# Designing a minibinder against a Chloroflexota ribosomal protein acetyltransferase

The target is ribosomal protein S18-alanine N-acetyltransferase from Chloroflexota, or possibly one domain of it. The site spans helices, strands and loops, mixing aromatic and aliphatic side chains with charged ones.

Target sequence: MTSKPNEKSDNYLIFKLRPLQLDDLDAVIEIDRLSLPTPTKKGIYQYELVQNQLAHYRVLVVEGNGRTSELIGFAGFWLMGDEIHVSMIAVHPAWRRKRLGERLLADLLEQAKASQAVLVTLEVREHNTAAQSLYHKYKFEVVGRRKRYYKDTGEDAILMTLFLT

Starting binder, a helical miniprotein of 64 residues: DELKEFLLDYYAKQIERYKAFVKARYEYLLPKEGDKADEIFKEYLKSAKRLYEDMIKAYEKVKQ

Computed backbone of the complex, before any changes:
Amino acid sequence: MTSKPNEKSDNYLIFKLRPLQLDDLDAVIEIDRLSLPTPTKKGIYQYELVQNQLAHYRVLVVEGNGRTSELIGFAGFWLMGDEIHVSMIAVHPAWRRKRLGERLLADLLEQAKASQAVLVTLEVREHNTAAQSLYHKYKFEVVGRRKRYYKDTGEDAILMTLFLT
Amino acid sequence: DELKEFLLDYYAKQIERYKAFVKARYEYLLPKEGDKADEIFKEYLKSAKRLYEDMIKAYEKVKQ
């Protein structure tokens, strides 16, 4: 009789989601820098994590194949009363096209349910059709539009909301 | 000073995002809640203002 390992994945990679901790900040800043036109200063993340009780951050880590645990994505949101306001979902560029943004979104929605939120809302660039398609898949609805919101490109922001009632 | 300007800009943007969300929720809730939509908007502004003030205080402590 043999017992199976408790954790196993194809090619021995395991993806885990957990709260962001202060020791994660350098990795988060690296992903931010690789993903955004204007990098966020470390002091902003540090303030959000320590001083802003409304802010919550989740990280995606990969383990296995003898590798050290590696942070490869993160999501941030504000819990404002019974509403979740998503601030960011980002995946390290080397790990894109593996549906890991969807895993971060699904985890965020589980956090929303656990906090008894009645809606989740976000903004997305009008030309980011991949993200919009993902949000539509999860039943987010377009509820508004903000003209020329993104200063770097002049793009509109599309406001999309999932109502959880 | 650069951090202060970035923090102020960050929180001003969060306030504007909140206003946009409240407008969207207002339009969804208006037929059901009527005048309560205005109160919800004012409550969100109180939260956002408090956070803005806390960020300013934290910035000033760091600057010392």

All structures and outcomes here come from computed interfaces, and none has been checked by experiment. Each variant makes one mutation in the incumbent, the best design so far, and is compared with it.

## Arg25Tyr

What happens if the binder's Arg25, in helix 1, becomes tyrosine?

Prediction: The variant is a poorer predicted binder. A flexible, charged side chain gives way to an aromatic one, but neither design has a reliable placement on the target, so contacts cannot explain the result. Arg25 stays.

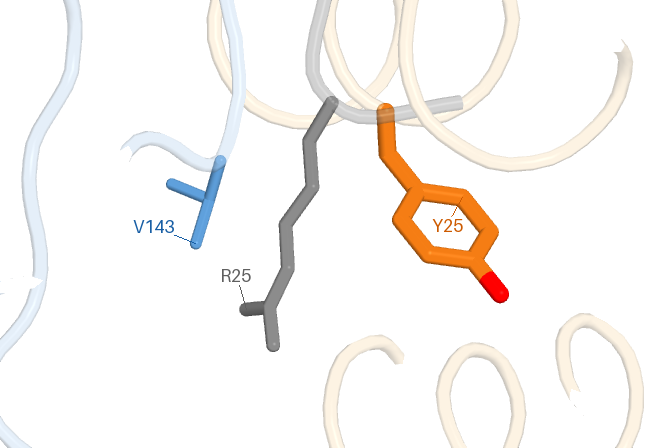
Arg25Tyr near target Val143, with the old binder laid onto the new pose, the old side chain gray, the new one orange and the target blue. Each close-up shows one of several predicted models, with close polar atoms joined by dashes; the description keeps to bonds found in a majority of the models.

## Ala24Phe

How does the binder fare with phenylalanine in place of Ala24, also in helix 1?

Prediction: Predicted affinity falls, and alanine is kept. The ring adds considerable bulk, but with the pose uncertain before and after, we cannot say what it meets.

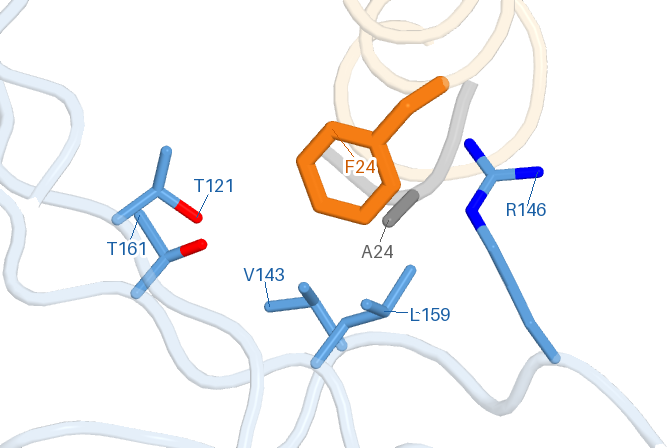
Ala24Phe near target Val143, Arg146 and Leu159, with the old binder overlaid on the new pose.

## Ala24Leu

And if the same alanine becomes leucine?

Prediction: This too is predicted to diminish binding, so the starting design remains the incumbent. Both larger hydrophobic residues do worse, which may mean room is limited here, although there is no trustworthy pose to support that inference.

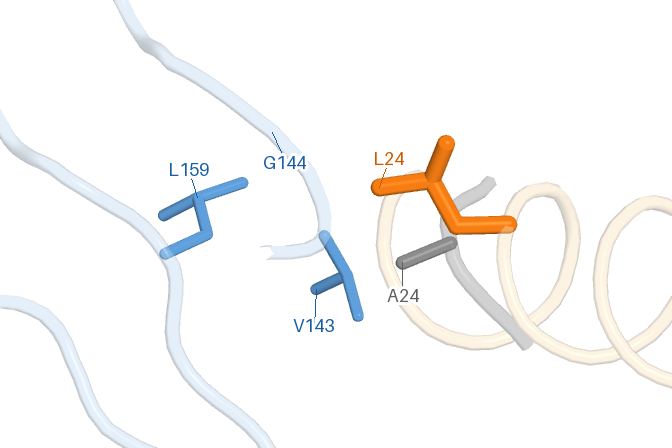
Ala24Leu with target Val143, Gly144 and Leu159.

## Phe21Thr

What comes of exchanging Phe21, in the binder's first helix, for a small, polar threonine?

Prediction: Predicted affinity is about the same, and Phe21 stays. Neither design docks convincingly, so the tie says little about what this position would contribute to a formed interface.

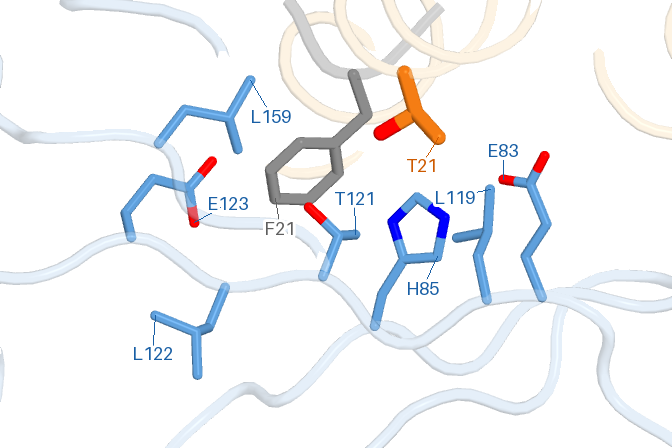
Phe21Thr with target His85, Leu119, Thr121 and their neighbours.

## Leu51Asn

In the binder's helix 2, what does replacing Leu51 with asparagine do?

Prediction: The modelled interface improves greatly, and this variant becomes the incumbent. The binder, previously without a dependable placement, now has one. Asn51 rests against target Met80 and hydrogen-bonds to the backbone of Met80 and Gly81, where a strand runs into a loop.

Leucine is similar in size, but its side chain cannot form hydrogen bonds. Because such bonds require particular distances and angles, the amide plausibly helps fix the binder in one position.

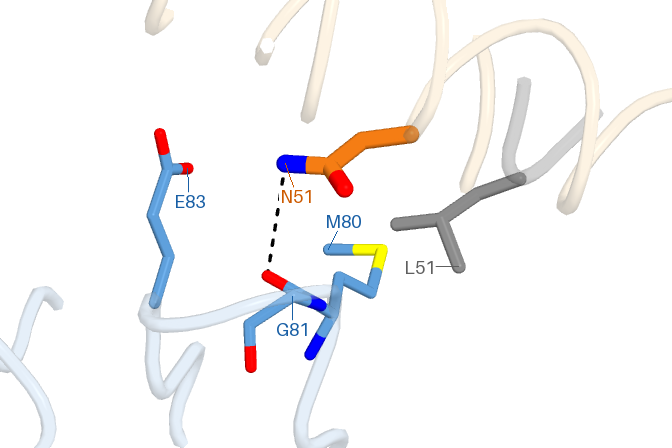
Leu51Asn near target Met80, Gly81 and Glu83, with the old binder overlaid on the new pose.

## Tyr11Ala

With Asn51 in place, what if binder Tyr11, in helix 1, becomes alanine?

Prediction: Predicted affinity falls sharply. Tyr11 lies against target Tyr47, Asn52 and Trp78 and hydrogen-bonds to Glu48 and Asn52. With alanine, the whole binder loses its defined pose. Tyrosine appears to be an anchor, its ring suiting the aromatic neighbours and its hydroxyl the polar ones, and a methyl group can fill neither role. Tyr11 is retained.

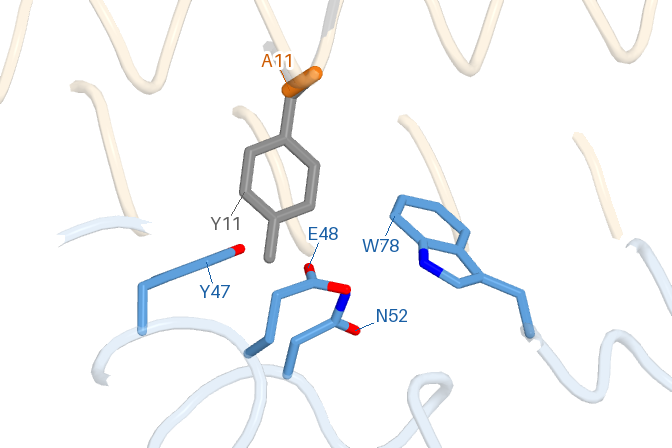
Tyr11Ala with target Tyr47, Glu48, Asn52 and Trp78.

## Pro31Arg

Late in the binder's helix 1, how does arginine compare with Pro31?

Prediction: The variant is a better predicted binder, and Arg31 is carried forward. Proline has no lasting contact with the target, whereas arginine hydrogen-bonds to the backbone of target Val143, in a strand. That bond may help, but so may removing proline, which lacks the backbone NH that a regular helix uses.

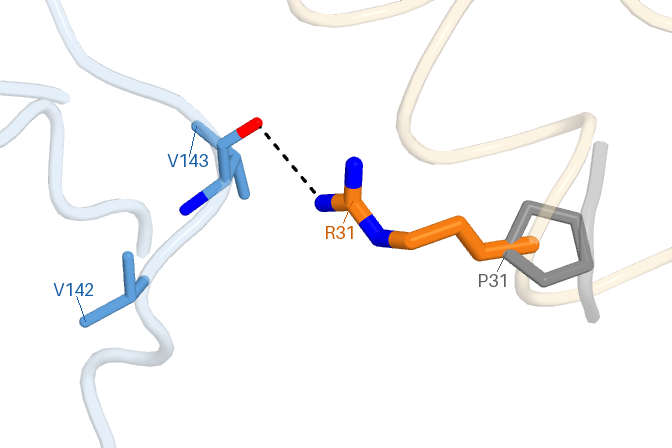
Pro31Arg with target Val142 and Val143.

## Phe21Ile

What does isoleucine do in place of the binder's Phe21?

Prediction: The modelled interface deteriorates, so phenylalanine stays. Its ring covers His85, Leu119 and Thr121 on the target's strands. Isoleucine keeps His85 and Thr121 but trades Leu119 for Leu159. A broad, flat ring probably fits this surface better than a branched chain. Threonine's earlier tie came in a binder with no settled pose, where there may have been no such fit to lose.

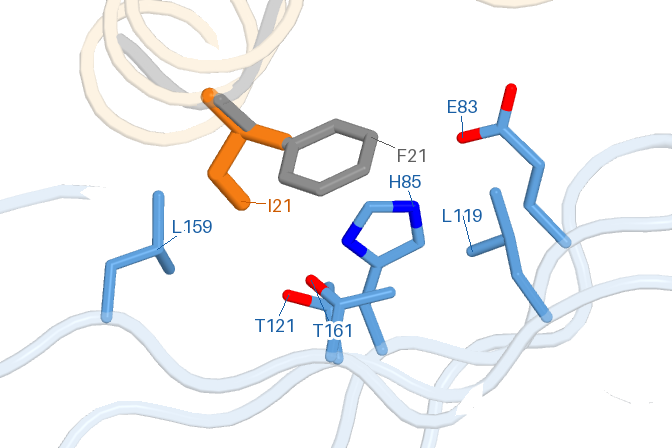
Phe21Ile with target His85, Leu119, Thr121 and Leu159.

## Tyr10His

Suppose binder Tyr10, in helix 1, becomes histidine: what follows?

Prediction: The modelled interface is about as good as before, and the incumbent stands. Tyrosine touches target Ile44 and Glu48 and hydrogen-bonds to the latter. Histidine gives up the packing against Glu48 but preserves the bond and the Ile44 contact, so a smaller ring seems adequate. Elsewhere, binder Tyr18 gains packing against target Glu83.

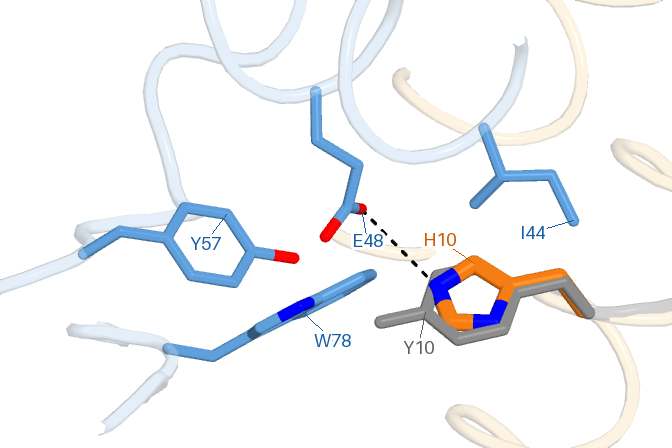
Tyr10His with target Ile44, Glu48, Tyr57 and Trp78.

## Phe6Tyr

Near the start of the binder's helix 1, what is the effect of turning Phe6 into tyrosine?

Prediction: Predicted affinity hardly moves. Either ring leans on Lys41 in a target loop, and the added hydroxyl finds no partner on the target. Phe6 is kept.

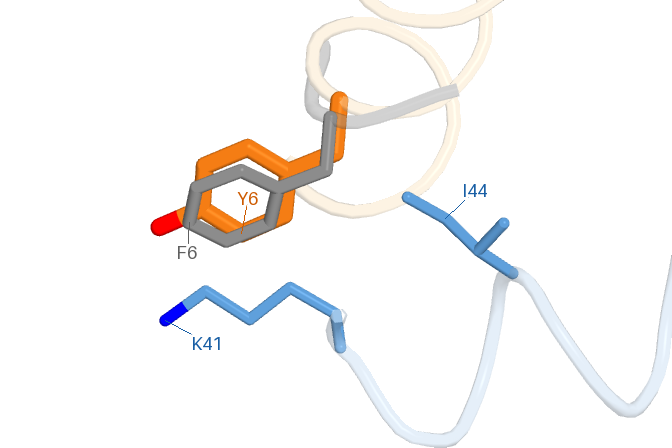
Phe6Tyr with target Lys41 and Ile44.

## Phe6Asp

What about a negatively charged aspartate at that position?

Prediction: The variant is a comparable predicted binder and is not adopted. Aspartate keeps the contact with target Lys41, forms a salt bridge with it and also touches Ile44. The attraction may only repay the cost of drawing charged groups away from water and losing the ring.

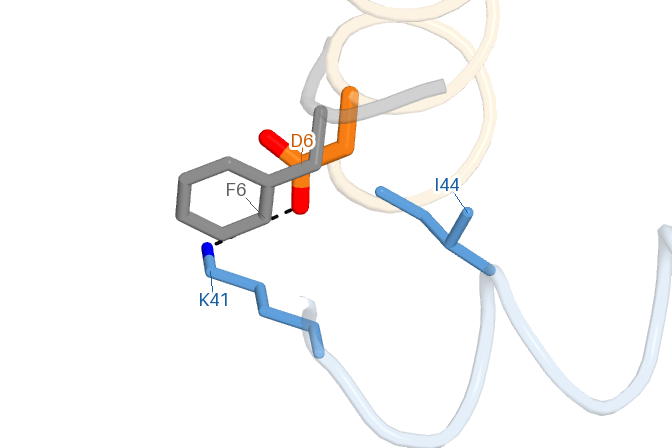
Phe6Asp with target Lys41 and Ile44.

## Arg25Tyr alongside Arg31 and Asn51

How does tyrosine at binder position 25 fare now that the incumbent carries Arg31 and Asn51?

Prediction: The mutation is predicted to boost binding, and Tyr25 joins the incumbent. Arginine and tyrosine both sit against target Phe163, but the rigid ring may match that aromatic surface better. Binder Tyr18 also gains packing against target Glu83, although the same gain accompanies Tyr10His without benefit.

Why does this mutation do worse in the starting design? Perhaps the ring helps only once the binder is held in a pose that presents it to Phe163.

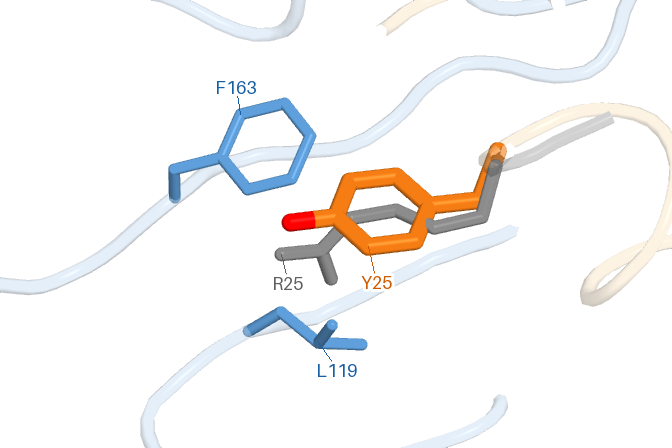
Arg25Tyr with target Leu119 and Phe163.

## Asn51Leu

What happens when Asn51, in helix 2 of this incumbent, returns to leucine?

Prediction: Predicted affinity falls, and Asn51 stays. Here asparagine hydrogen-bonds to target Glu83 as well as the backbone of Met80 and Gly81. Leucine touches Met80 and Glu83 but makes none of those bonds, and binder Tyr18 loses both its hydrogen bond and its packing with Glu83. The amide seems to support a small polar network. The binder still docks with leucine, suggesting that Tyr25 and Arg31, taken together, help hold the pose.

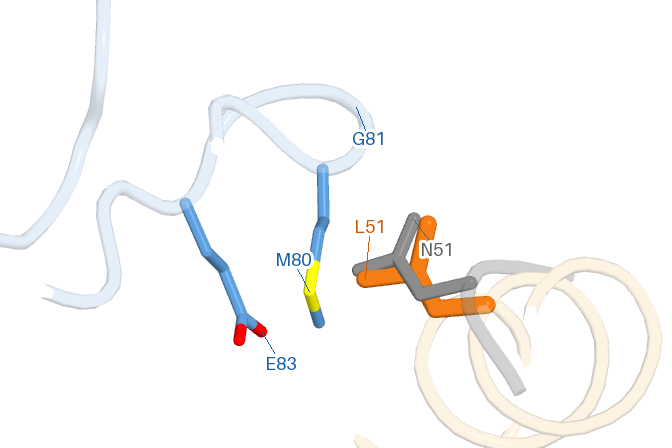
Asn51Leu with target Met80, Gly81 and Glu83.

## Phe6Asp alongside Tyr25

With Tyr25 now present, how does aspartate compare with the binder's Phe6?

Prediction: Predicted binding is again essentially level, so Phe6 remains. Both residues contact target Lys41, and aspartate adds its salt bridge. In neither background does that charge pair offer an advantage over the ring.

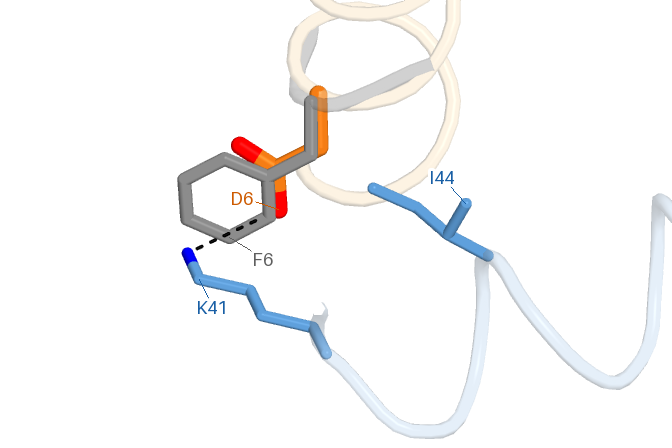
Phe6Asp beside target Lys41 and Ile44.

## Ala20Val

What if Ala20, midway along the binder's helix 1, becomes valine?

Prediction: The modelled interface neither improves nor deteriorates appreciably. Alanine already meets target Arg146, and valine's extra carbons reach no new partner. There appears to be room for modest bulk without any reward for it, and alanine is kept.

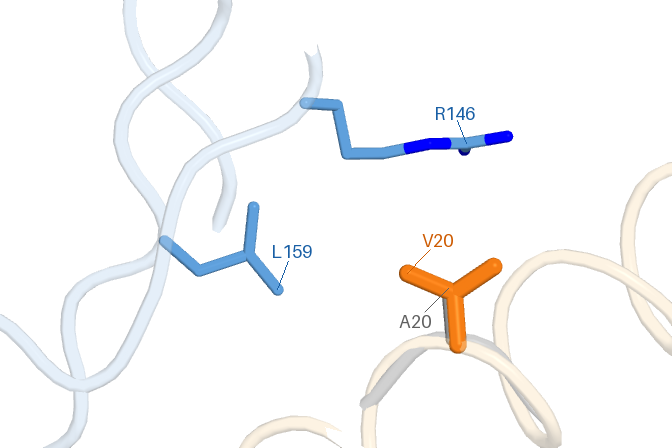
Ala20Val with target Arg146 and Leu159.

## Arg31Gln

How does a neutral glutamine do in place of Arg31 in the binder's first helix?

Prediction: Predicted affinity holds about steady, and Arg31 stays. Glutamine loses the hydrogen bond to the backbone of target Val143 and makes no persistent contact of its own. Since that bond seems dispensable, the earlier gain from Pro31Arg more likely comes from replacing proline with a residue that suits a helix.

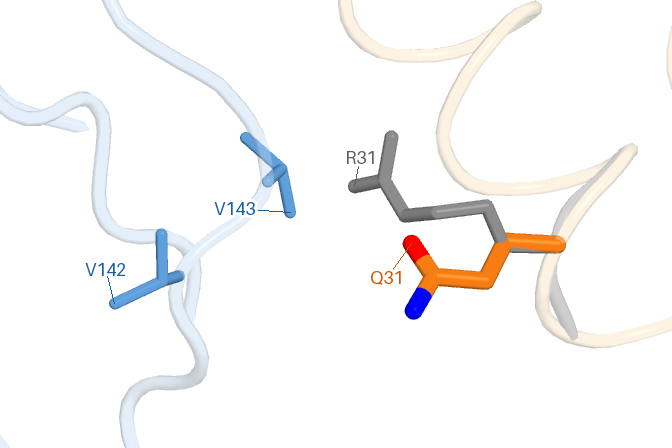
Arg31Gln with target Val142 and Val143.

## Tyr10Phe

What follows from changing binder Tyr10 to phenylalanine?

Prediction: The two designs are similar predicted binders, and tyrosine is retained. Phenylalanine still lies against target Ile44 and Glu48 but has no hydroxyl to bond with Glu48. Together with the histidine result, this suggests that a ring against Ile44 is sufficient, with or without the hydrogen bond.

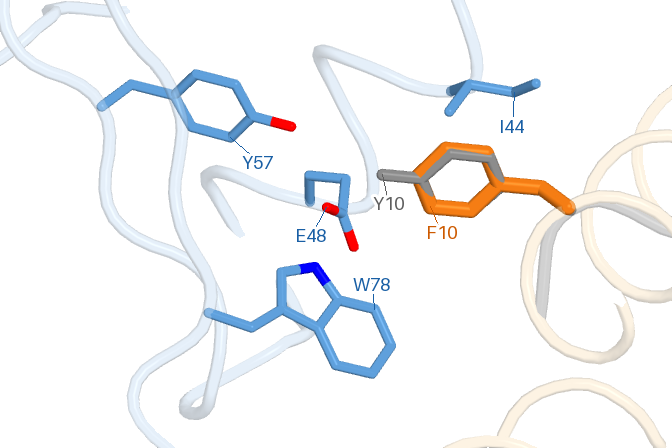
Tyr10Phe with target Ile44, Glu48, Tyr57 and Trp78.

## Tyr18Phe

And what does phenylalanine do in place of Tyr18, further along the same binder helix?

Prediction: There is little change in predicted affinity, so Tyr18 stays. Tyrosine contacts target Met80, Glu83 and His85 and hydrogen-bonds to Glu83. Phenylalanine lets go of Glu83 while keeping Met80 and His85, which implies that the hydroxyl adds little overall.

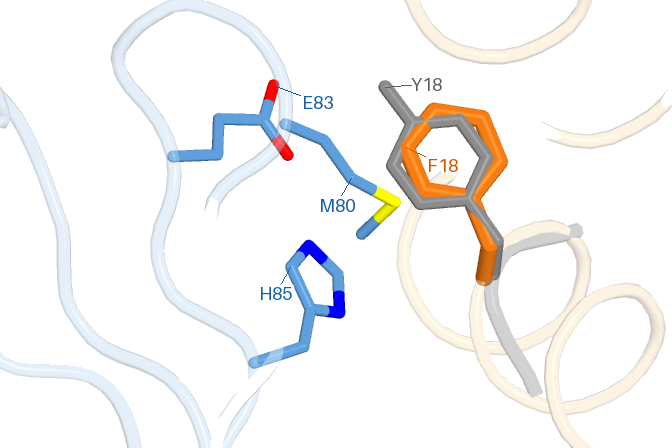
Tyr18Phe with target Met80, Glu83 and His85.

## The best design: Leu51Asn, Pro31Arg and Arg25Tyr

The design carrying these mutations ranks highest. It is a far better predicted binder than the start and has a confidently modelled interface.

Final sequence: DELKEFLLDYYAKQIERYKAFVKAYYEYLLRKEGDKADEIFKEYLKSAKRNYEDMIKAYEKVKQ

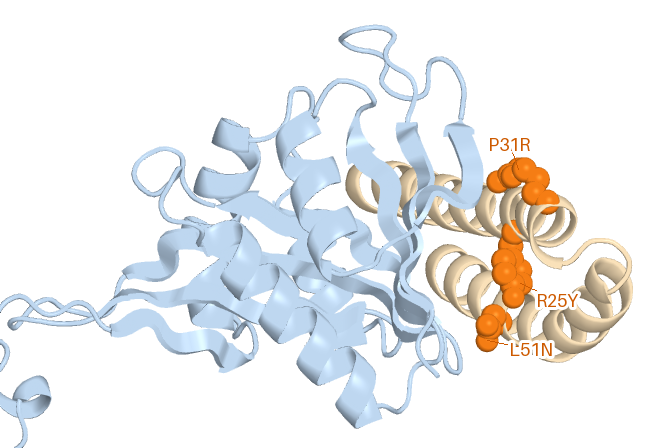
The whole final complex, with the target pale blue, the binder pale orange and the side chains that differ from the start as orange spheres.

## What this target wants from a binder

The predictions favor a helix that lays aromatic side chains along the site. The strongest case is binder Tyr11, which combines packing against target Tyr47 and Trp78 with hydrogen bonds to Glu48 and Asn52. Binder position 21 prefers phenylalanine to isoleucine over target His85, Leu119 and Thr121. Once the pose is established, position 25 prefers tyrosine to arginine against target Phe163.

On the second helix, the predictions favor asparagine at position 51, whose amide can bond to the target backbone at Met80 and Gly81. Other binder residues extend the modelled interface, including Arg17 with a salt bridge to target Glu123, Tyr28 against Val143 and Phe163, and Met55 against Trp78 and Met80, but no variant tests their importance.

There is more freedom elsewhere in the binder. Position 6 accepts phenylalanine, tyrosine or aspartate, position 10 accepts each ring tried, position 18 can spare its hydroxyl, and position 20 takes alanine or valine. At position 31, arginine and glutamine serve about equally.

The predictions argue against trimming Tyr11 to alanine, and against isoleucine at 21, proline at 31 or leucine at 51. Bulky hydrophobic residues at 24 are also disfavored, though only on evidence from designs with no reliable pose.